Scientist: The target is a DUF59 domain-containing protein from a Candidatus Bathyarchaeota archaeon, possibly just one domain of it. Its sequence is MFLQTRWFEAYRQEYMRPEKNMRGGEESMSMEYDVLSKAREAASGVVDPEIGLTLGELNLIKDVRREDDSIVVEFIATTPFCPLGEVLALMVRDAVKEAVKGEKVLVYIRKHLNEEGINERVNRDQ

The starting binder is an antibody Fv: VH: QVQLQQSGAELVKPGASVKISCKASGYTAELIIFNWVKQRPGKGLEWIGQIVPNLGKTNYNGKFKGKATLTADKSSSTAYMQFSSLTSEDSAVYFCARLEIGESYRIYYWGQGTTLTVSS VL: DIQMTQTTSSLSASLGDRVSISCRASQDTYGFLNWYQQKPDGTVKLLIHYAILLASGVPSRFSGSGFGTDYSLTITNLEQEDIATYFCQQHFGITRTFGAGTKLEIK

Here is the predicted structure of the unmutated complex.
């Protein structure tokens, strides 16, 4: 569907602005806690464009953790049949990957009717 | 299905304040978002803002910041919009519209509208 | 804010006709566009969301199309009940904005 591809690119430009950083000091303080904190902040900042609120404001980010060599993010779908569920999962994955460059990122949508298919596709080719 | 019941028409003088309500009846979803829209004759529709009662979050159209105040009572599923310092340009029909998000559905409803007349 | 333009303020058509109502955005809205129907008695309902998705309970003779800045609502097999004013509304920007509306009359 043309809408999903172009929507994702537009979403990146409008809502996923890079943090401007004078973060030299933060990099010197980077630790595993800081990596997971950055991942959670990135995932929580993803905006649902229909609702106009972030996933953090909606309290939909359920877990951010390290498993082996991967950072794992779990979030709850806004509705079980959300037509943008896969797009939201891709947005979360890409936001987290940008925030924690060099890390393998796995994203799982929960409470979605197609969660198994979405999760397989979103995490494929990592 | 959820129905939206707005408060009745208001006739007020310039400079007054007014508070209009929008109550959802029937059944309540997990996430509810109330939007407010102004319709003046011949001027079309203007979005005023939204409120998410469960989260206490509001977003305003910048044109209406300081003019309209959105509040809600989540226990009664009622949203409120208060205007202050009314002028004749505030005469309009005001709609509430509700986005309701549940585990298996997404529903949009509009209230019947509330007519506000500001007349000297 | 994103301005929405419906250049046709009113149009007249016959029962059974096919009509299209245009809506243009001042900048890309990427398909985040709703269509609403307002009946003569003032009641409003959602017809289309995400530019192309038919809302629940809306007859299949309504359809939406477009992406970017140019969007259309199409009604086929016009019926008497389709007498209404039709508004587009973008929901990509933080401030939601509406078109001025297109009034449809049936001859």
């Amino acid at each position: 569907m043309f809408l999903q591809t172009r929507w994702f690119e537009a979403y990146r430009q409008e809502y996923m602005r890079p943090e401007k950083n004078m973060r030299g000091g933060e990099e010197s303080m980077s630790m595993e806690y800081d990596v997971l904190s950055k991942a959670r902040e990135a995932a929580s900042g993803v905006v649902d464009p229909e609702i106009g609120l972030t996933l953090g404001e909606l309290n939909l980010i359920k877990d951010v953790r390290r498993e082996d060599d991967s950072i794992v993010v779990e979030f709850i779908a806004t509705t079980p049949f959300c037509p943008l569920g896969e797009v939201l999962a891709l947005m979360v994955r890409d936001a987290v990957k940008e925030a924690v460059k060099g890390e393998k990122v796995l994203v799982y949508i929960r409470k979605h009717l197609n969660e198994e298919g979405i999760n397989e596709r979103v995490n494929r080719d990592q | 299905q959820v129905q939206l019941q707005q408060s009745g028409a208001e006739l007020v003088k310039p400079g007054a304040s007014v508070k209009i309500s929008c109550k959802a009846s029937g059944y309540t979803a997990e996430l509810i978002i109330f939007n407010w829209v102004k319709q003046r004759p011949g001027k079309g529709l203007e979005w005023i803002g939204q409120i998410v009662p469960n989260l206490g979050k509001t977003n305003y159209n910048g044109k209406f910041k300081g003019k309209a105040t959105l509040t809600a009572d989540k226990s009664s599923s009622t949203a409120y919009m208060q205007f202050s310092s009314l002028t004749s340009e505030d005469s309009a029909v005001y709609f509430c519209a509700r986005l309701e998000i549940g585990e298996s559905y997404r529903i949009y409803y509009w209230g019947q509208g509330t007519t506000l007349t500001v007349s000297s | 804010d994103i301005q929405m333009t419906q250049t046709t303020s009113s149009l007249s058509a016959s029962l059974g006709d096919r009509v299209s109502i245009s809506c243009r955005a001042s900048q890309d809205t990427y398909g985040f566009l709703n269509w609403y129907q307002q009946k003569p008695d003032g009641t409003v309902k959602l017809l289309i969301h995400y530019a192309i998705l038919l809302a629940s309970g809306v007859p299949s003779r309504f359809s939406g199309s477009g992406f970017g800045t140019d969007y259309s609502l199409t009604i086929t097999n016009l019926e008497q009940e389709d007498i209404a004013t039709y508004f587009c509304q973008q929901h990509f920007g933080i401030t939601r904005t509406f078109g001025a509306g297109t009034k449809l009359e049936i001859k």

Where is the site?

Colleague: Mainly on the target's loops Pro49 to Leu53 and Thr78 to Leu84, with helical Glu57, Leu58, Val87, Leu88 and Met91 nearby. Binder residues are marked heavy or light and numbered sequentially along each chain; unmarked residues are the target's. Nothing here has been synthesized or tested; all structures and binding effects are predictions. The reference is the best design so far.

Scientist: Can I order heavy R106I + light H91I + light I94F without worrying about losing binding?

Colleague: Yes, predicted binding improves, making this the reference. Heavy Ile106 gives up arginine's salt bridge with Glu50 and rests against Thr79. Light Ile91 meets Glu50, which histidine only grazed, and light Phe94 gains a backbone hydrogen bond to Glu14. Together, these apparently outweigh the lost bridge.

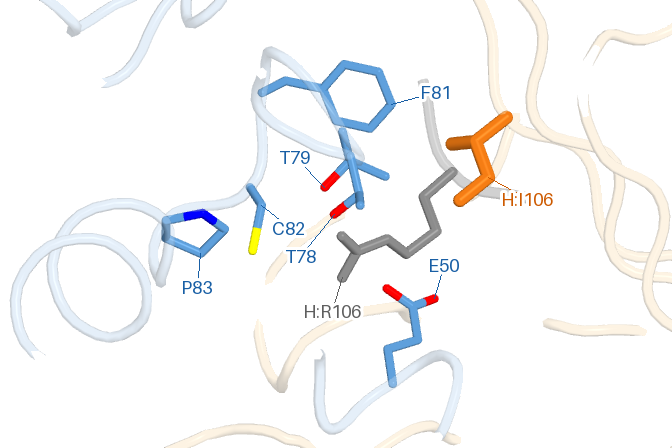
Heavy R106I near Glu50 and Thr79, with the old side chain gray, the new one orange and target residues blue. Here and below, any dashes link polar atoms that lie close in one sampled model; the text follows the consensus of the predictions, so the two can differ.

Scientist: Would light F92L + R96S bind better or worse than the reference?

Colleague: Worse, by prediction, so the reference stays. Light Leu92 touches Trp7 instead of Ala10 and Tyr11. Light Ser96 loses arginine's hydrogen bonds to Tyr15 and the backbone of Pro49 and Glu50, probably because it is too short to reach.

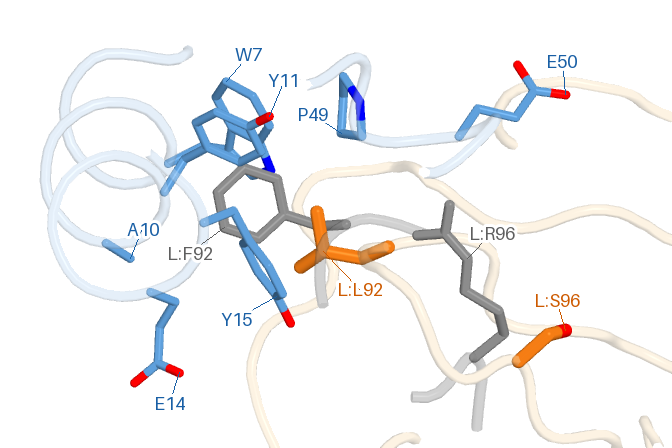
Light F92L + R96S near Ala10, Tyr15, Pro49 and Glu50.

Scientist: Heavy I33V + light F32Y: keep or toss, binding-wise?

Colleague: Keep; computed binding improves, and this becomes the reference. Heavy 33 still just brushes Ile51, and light 32 still lies against Pro49 and Leu84. Light His49 gains contact with Glu50, but the contacts don't clearly explain the gain.

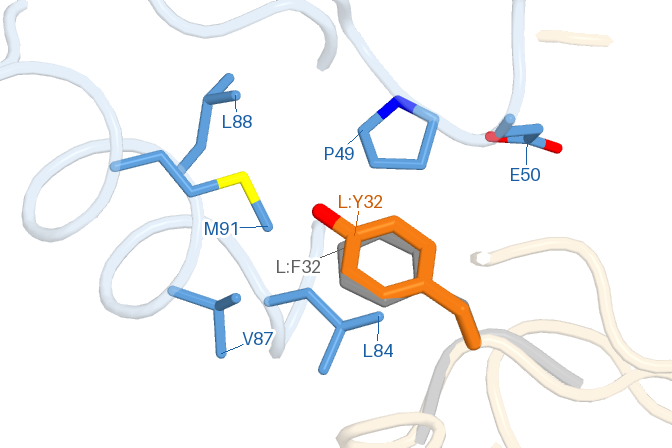
Light F32Y near Pro49, Glu50 and Leu84.

Scientist: Can I safely order heavy L55F + heavy K57L + light F94N?

Colleague: Yes, predicted binding holds about steady, though the reference is unchanged. Heavy Phe55 adds Leu58 to its Leu53 contact, while heavy Leu57 forfeits lysine's salt bridge with Glu57. Light Asn94 hydrogen-bonds to Glu14. Gains and losses may cancel.

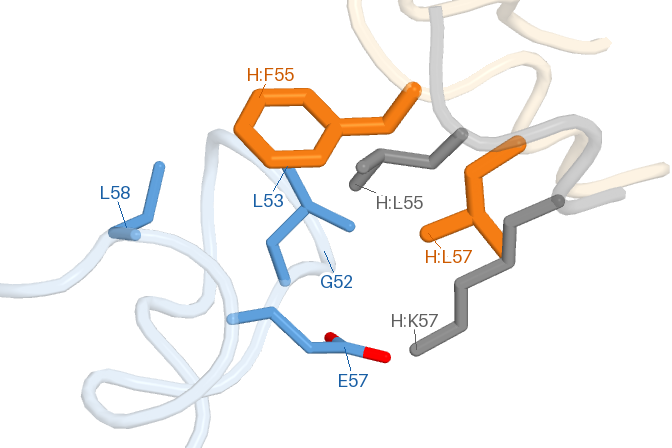
Heavy L55F + K57L near Leu53, Glu57 and Leu58.

Scientist: Would light Y30K + G31S + F92D bind better or worse?

Colleague: Far worse in the prediction, so we drop it. No reliable binding arrangement emerges. In the reference, light Tyr30 lies against Trp7 and Ala10, and light Phe92 against Ala10, Tyr11, Pro49 and Met91. Charges plausibly suit these largely nonpolar surfaces poorly.

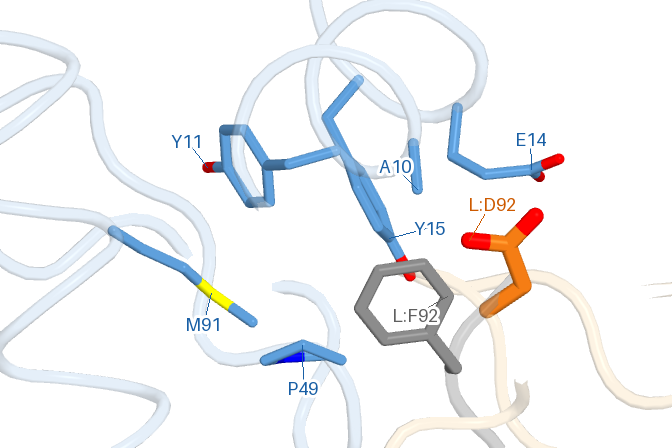
Light F92D laid onto the earlier design's pose, near Tyr11, Pro49 and Met91.

Scientist: Heavy K57L + heavy I101Y + light Q27S: keep or toss?

Colleague: Toss; predicted binding falls sharply, and the antibody's placement becomes uncertain. Heavy Lys57's salt bridge is removed, and tyrosine may be too bulky where heavy Ile101 met Ile51. Light Gln27 only skimmed Glu14. The blame can't be apportioned.

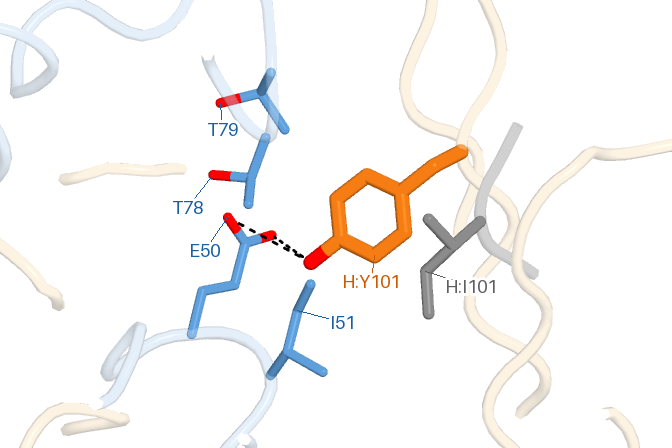
Heavy I101Y near Glu50, Ile51 and Thr79.

Scientist: Can I order heavy K57L + light G93H without losing binding?

Colleague: No, binding likely drops, so the reference stands. Heavy Leu57 still touches Leu53 and Glu57 but cannot form the salt bridge. Light His93 settles against Tyr15, while neighboring light Phe92 loses Ala10. Either mutation could be responsible.

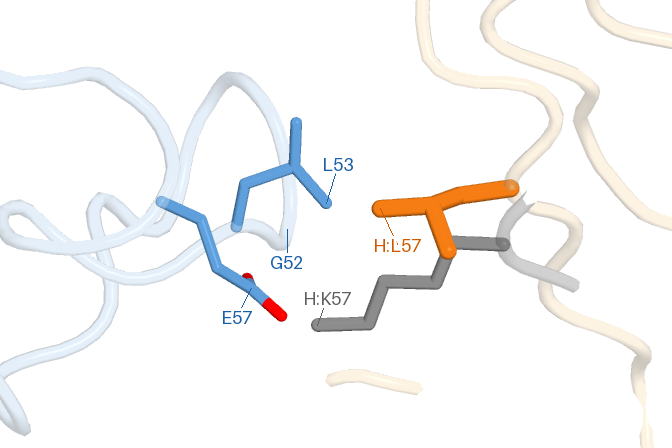
Heavy K57L near Leu53 and Glu57.

Scientist: Would heavy L55F + heavy S104R + light I52S bind better or worse?

Colleague: Better, as modelled, and it becomes the reference. Heavy Phe55 again spans Leu53 and Leu58, this time with heavy Lys57 retained. Heavy Arg104 loses serine's Pro80 contact and only grazes Phe81; light 52 remains marginal. The ring covering both leucines is the likeliest contributor, though it isn't isolated.

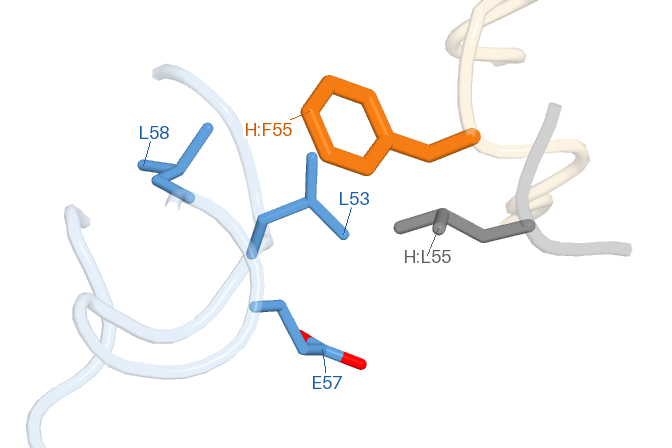
Heavy L55F near Leu53 and Leu58.

Scientist: Light Y32E + N34K + Y50W: keep or toss?

Colleague: Either; predicted binding is about the same, so we retain the reference. Light Lys34 forms a salt bridge with Glu50, and light Trp50 extends to Thr79 and Phe81. But light Glu32 loses Val87 and puts a negative charge near Glu50, perhaps offsetting those gains.

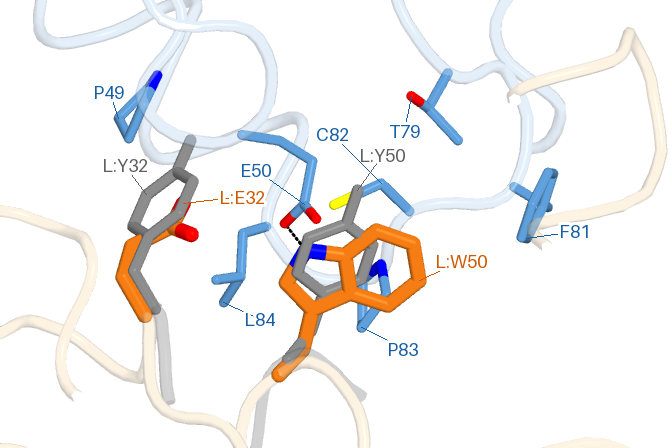
Light Y32E + Y50W near Glu50, Phe81 and Leu84.

Scientist: Can I order heavy Q50M + light Q27N + light D28W without risking binding?

Colleague: No, expect a large loss; the reference stays. Heavy Met50 touches Ile51 but cannot replace glutamine's hydrogen bond to the Glu50 backbone. The antibody shifts, and heavy Asn59 loses its bond to Gly52. Neither light position makes stable contact before or after, so suspicion falls on heavy Q50M.

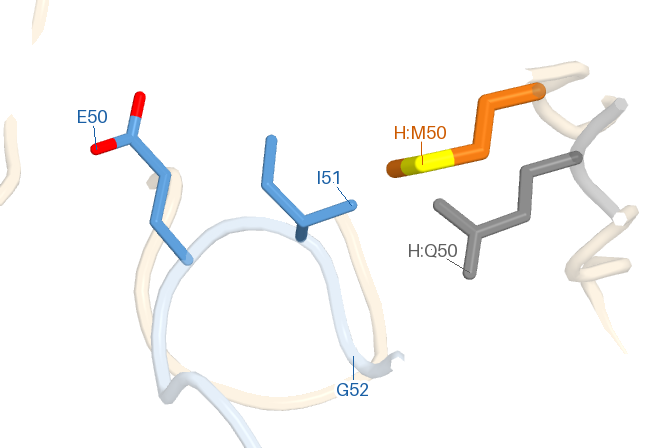
Heavy Q50M near Glu50, Ile51 and Gly52.

Scientist: Would heavy L99I + light Y50T + light I91V bind better or worse?

Colleague: Much worse, computationally, so it is discarded. All three positions lose their hold on Glu50, although light Thr50 keeps Pro83 and Leu84. Light His49 also loses its hydrogen bond to Glu50. Stripping away so much of that residue's surroundings probably explains the drop.

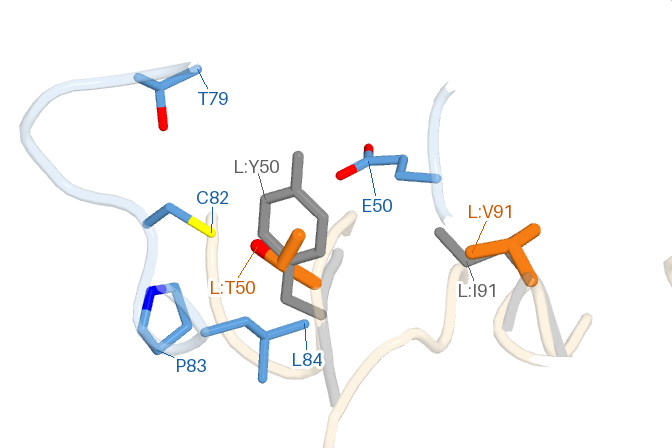
Light Y50T + I91V near Glu50, Pro83 and Leu84.

Scientist: Heavy L31M + light Y50V + light L53M: keep or toss?

Colleague: Keep; predicted binding improves, giving a new reference. Light Val50 gives up tyrosine's hydrogen bond to Glu50 but, unlike threonine, stays against that residue as well as Pro83 and Leu84. Heavy Met31 retains Ile51 and Leu58, and light Met53 retains Phe81. Flexible methionines may fit more snugly, but the contacts don't settle it.

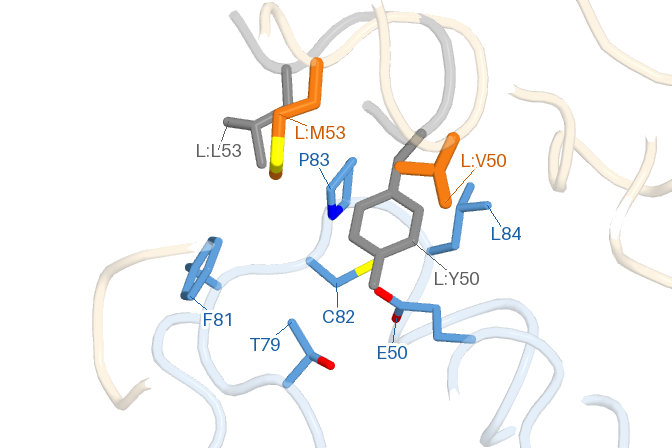
Light Y50V + L53M near Glu50, Phe81, Pro83 and Leu84.

Scientist: Can I safely order heavy F55N + heavy G102S + light V50Y?

Colleague: No, predicted binding drops steeply, and we keep the reference. Small, polar heavy Asn55 loses Leu58 and hardly reaches Leu53. Heavy Ser102 makes no lasting contact. Light Tyr50 regains its hydrogen bond to Glu50, but the antibody shifts.

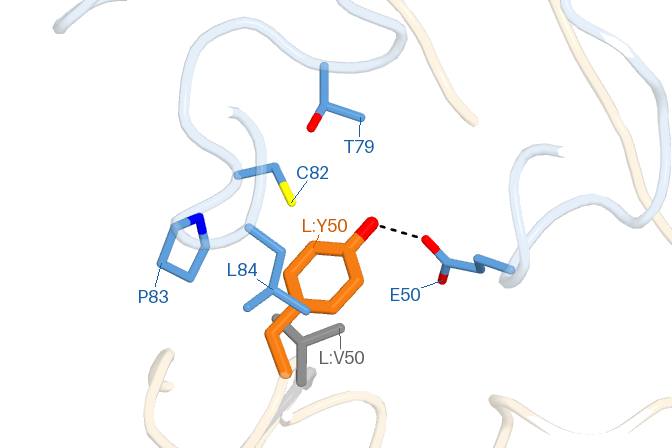
Light V50Y near Glu50 and Pro83, with the old binder laid onto the new pose.

Scientist: Would heavy F55N + light V50Y alone be better or worse than the reference?

Colleague: Again far worse by prediction, and not carried forward. The same losses at Leu53 and Leu58 recur with a shifted pose, so the drop doesn't require heavy G102S. Tyrosine served at light 50 in earlier references, which makes heavy F55N the stronger suspect.

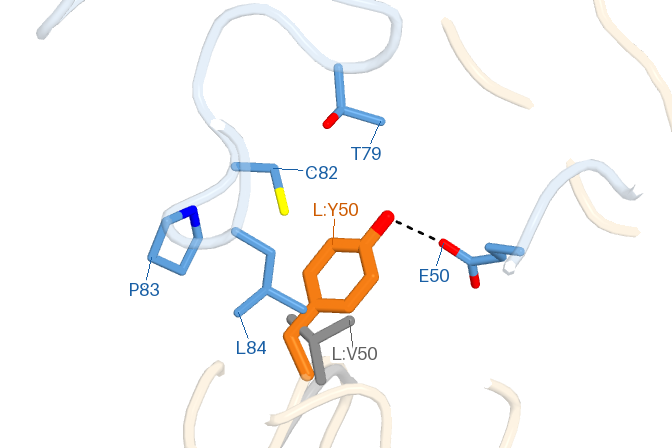
Light V50Y near Glu50 and Leu84, with the old binder laid onto the new pose.

Scientist: Heavy R104D + light V50Y + light S52I: keep or toss?

Colleague: Toss; computed binding worsens. Heavy Asp104 meets Lys111, light Tyr50 hydrogen-bonds to Glu50 and Thr79, and light Ile52 stays clear of the target. The antibody shifts, taking heavy Phe55 off Leu53 and Leu58. The new contacts apparently don't compensate.

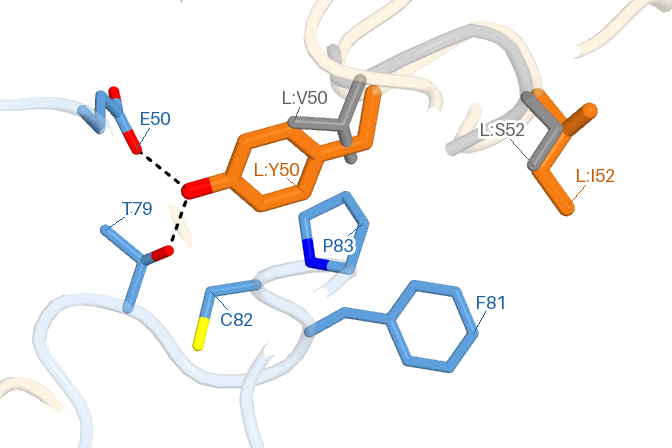
Light V50Y + S52I near Glu50, Thr79 and Phe81, with the old binder laid onto the new pose.

Scientist: Which design is best overall?

Colleague: The reference that acquired heavy L31M + light Y50V + light L53M. It is predicted to bind far better than the start, with a confidently modelled interface: VH: QVQLQQSGAELVKPGASVKISCKASGYTAEMIVFNWVKQRPGKGLEWIGQIVPNFGKTNYNGKFKGKATLTADKSSSTAYMQFSSLTSEDSAVYFCARLEIGERYIIYYWGQGTTLTVSS VL: DIQMTQTTSSLSASLGDRVSISCRASQDTYGYLNWYQQKPDGTVKLLIHVASMLASGVPSRFSGSGFGTDYSLTITNLEQEDIATYFCQQIFGFTRTFGAGTKLEIK

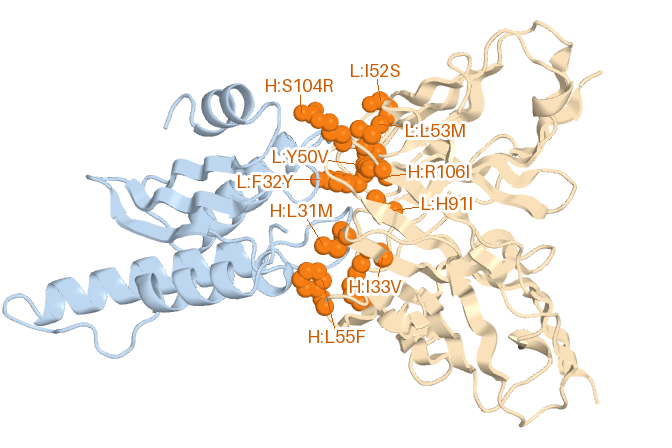
The final complex, target pale blue and binder pale orange, with side chains that differ from the start as orange spheres.

Scientist: What does this target want from a binder?

Colleague: The predictions favor nonpolar coverage around a few polar anchors. Heavy Met31, Val52 and Phe55 cover the patch of Ile51, Leu53 and Leu58. Heavy Ile106 and light Met53 meet Phe81, light Val50 meets Pro83 and Leu84, and aromatic light Tyr32, Phe67 and Phe92 cover Pro49, Val87 and Met91 between them.

For anchors, they favor heavy Gln50, heavy Asn59 and light Arg96 hydrogen-bonding to the backbone from Pro49 to Gly52, light His49 bonding to Glu50, and positively charged heavy Lys57 pairing with Glu57.

They argue against a small polar residue at heavy 55, charges replacing light Tyr30 and Phe92, removing the backbone anchors, and leaving Glu50 uncovered. Every mutant combines mutations, so these single-position preferences remain inferences.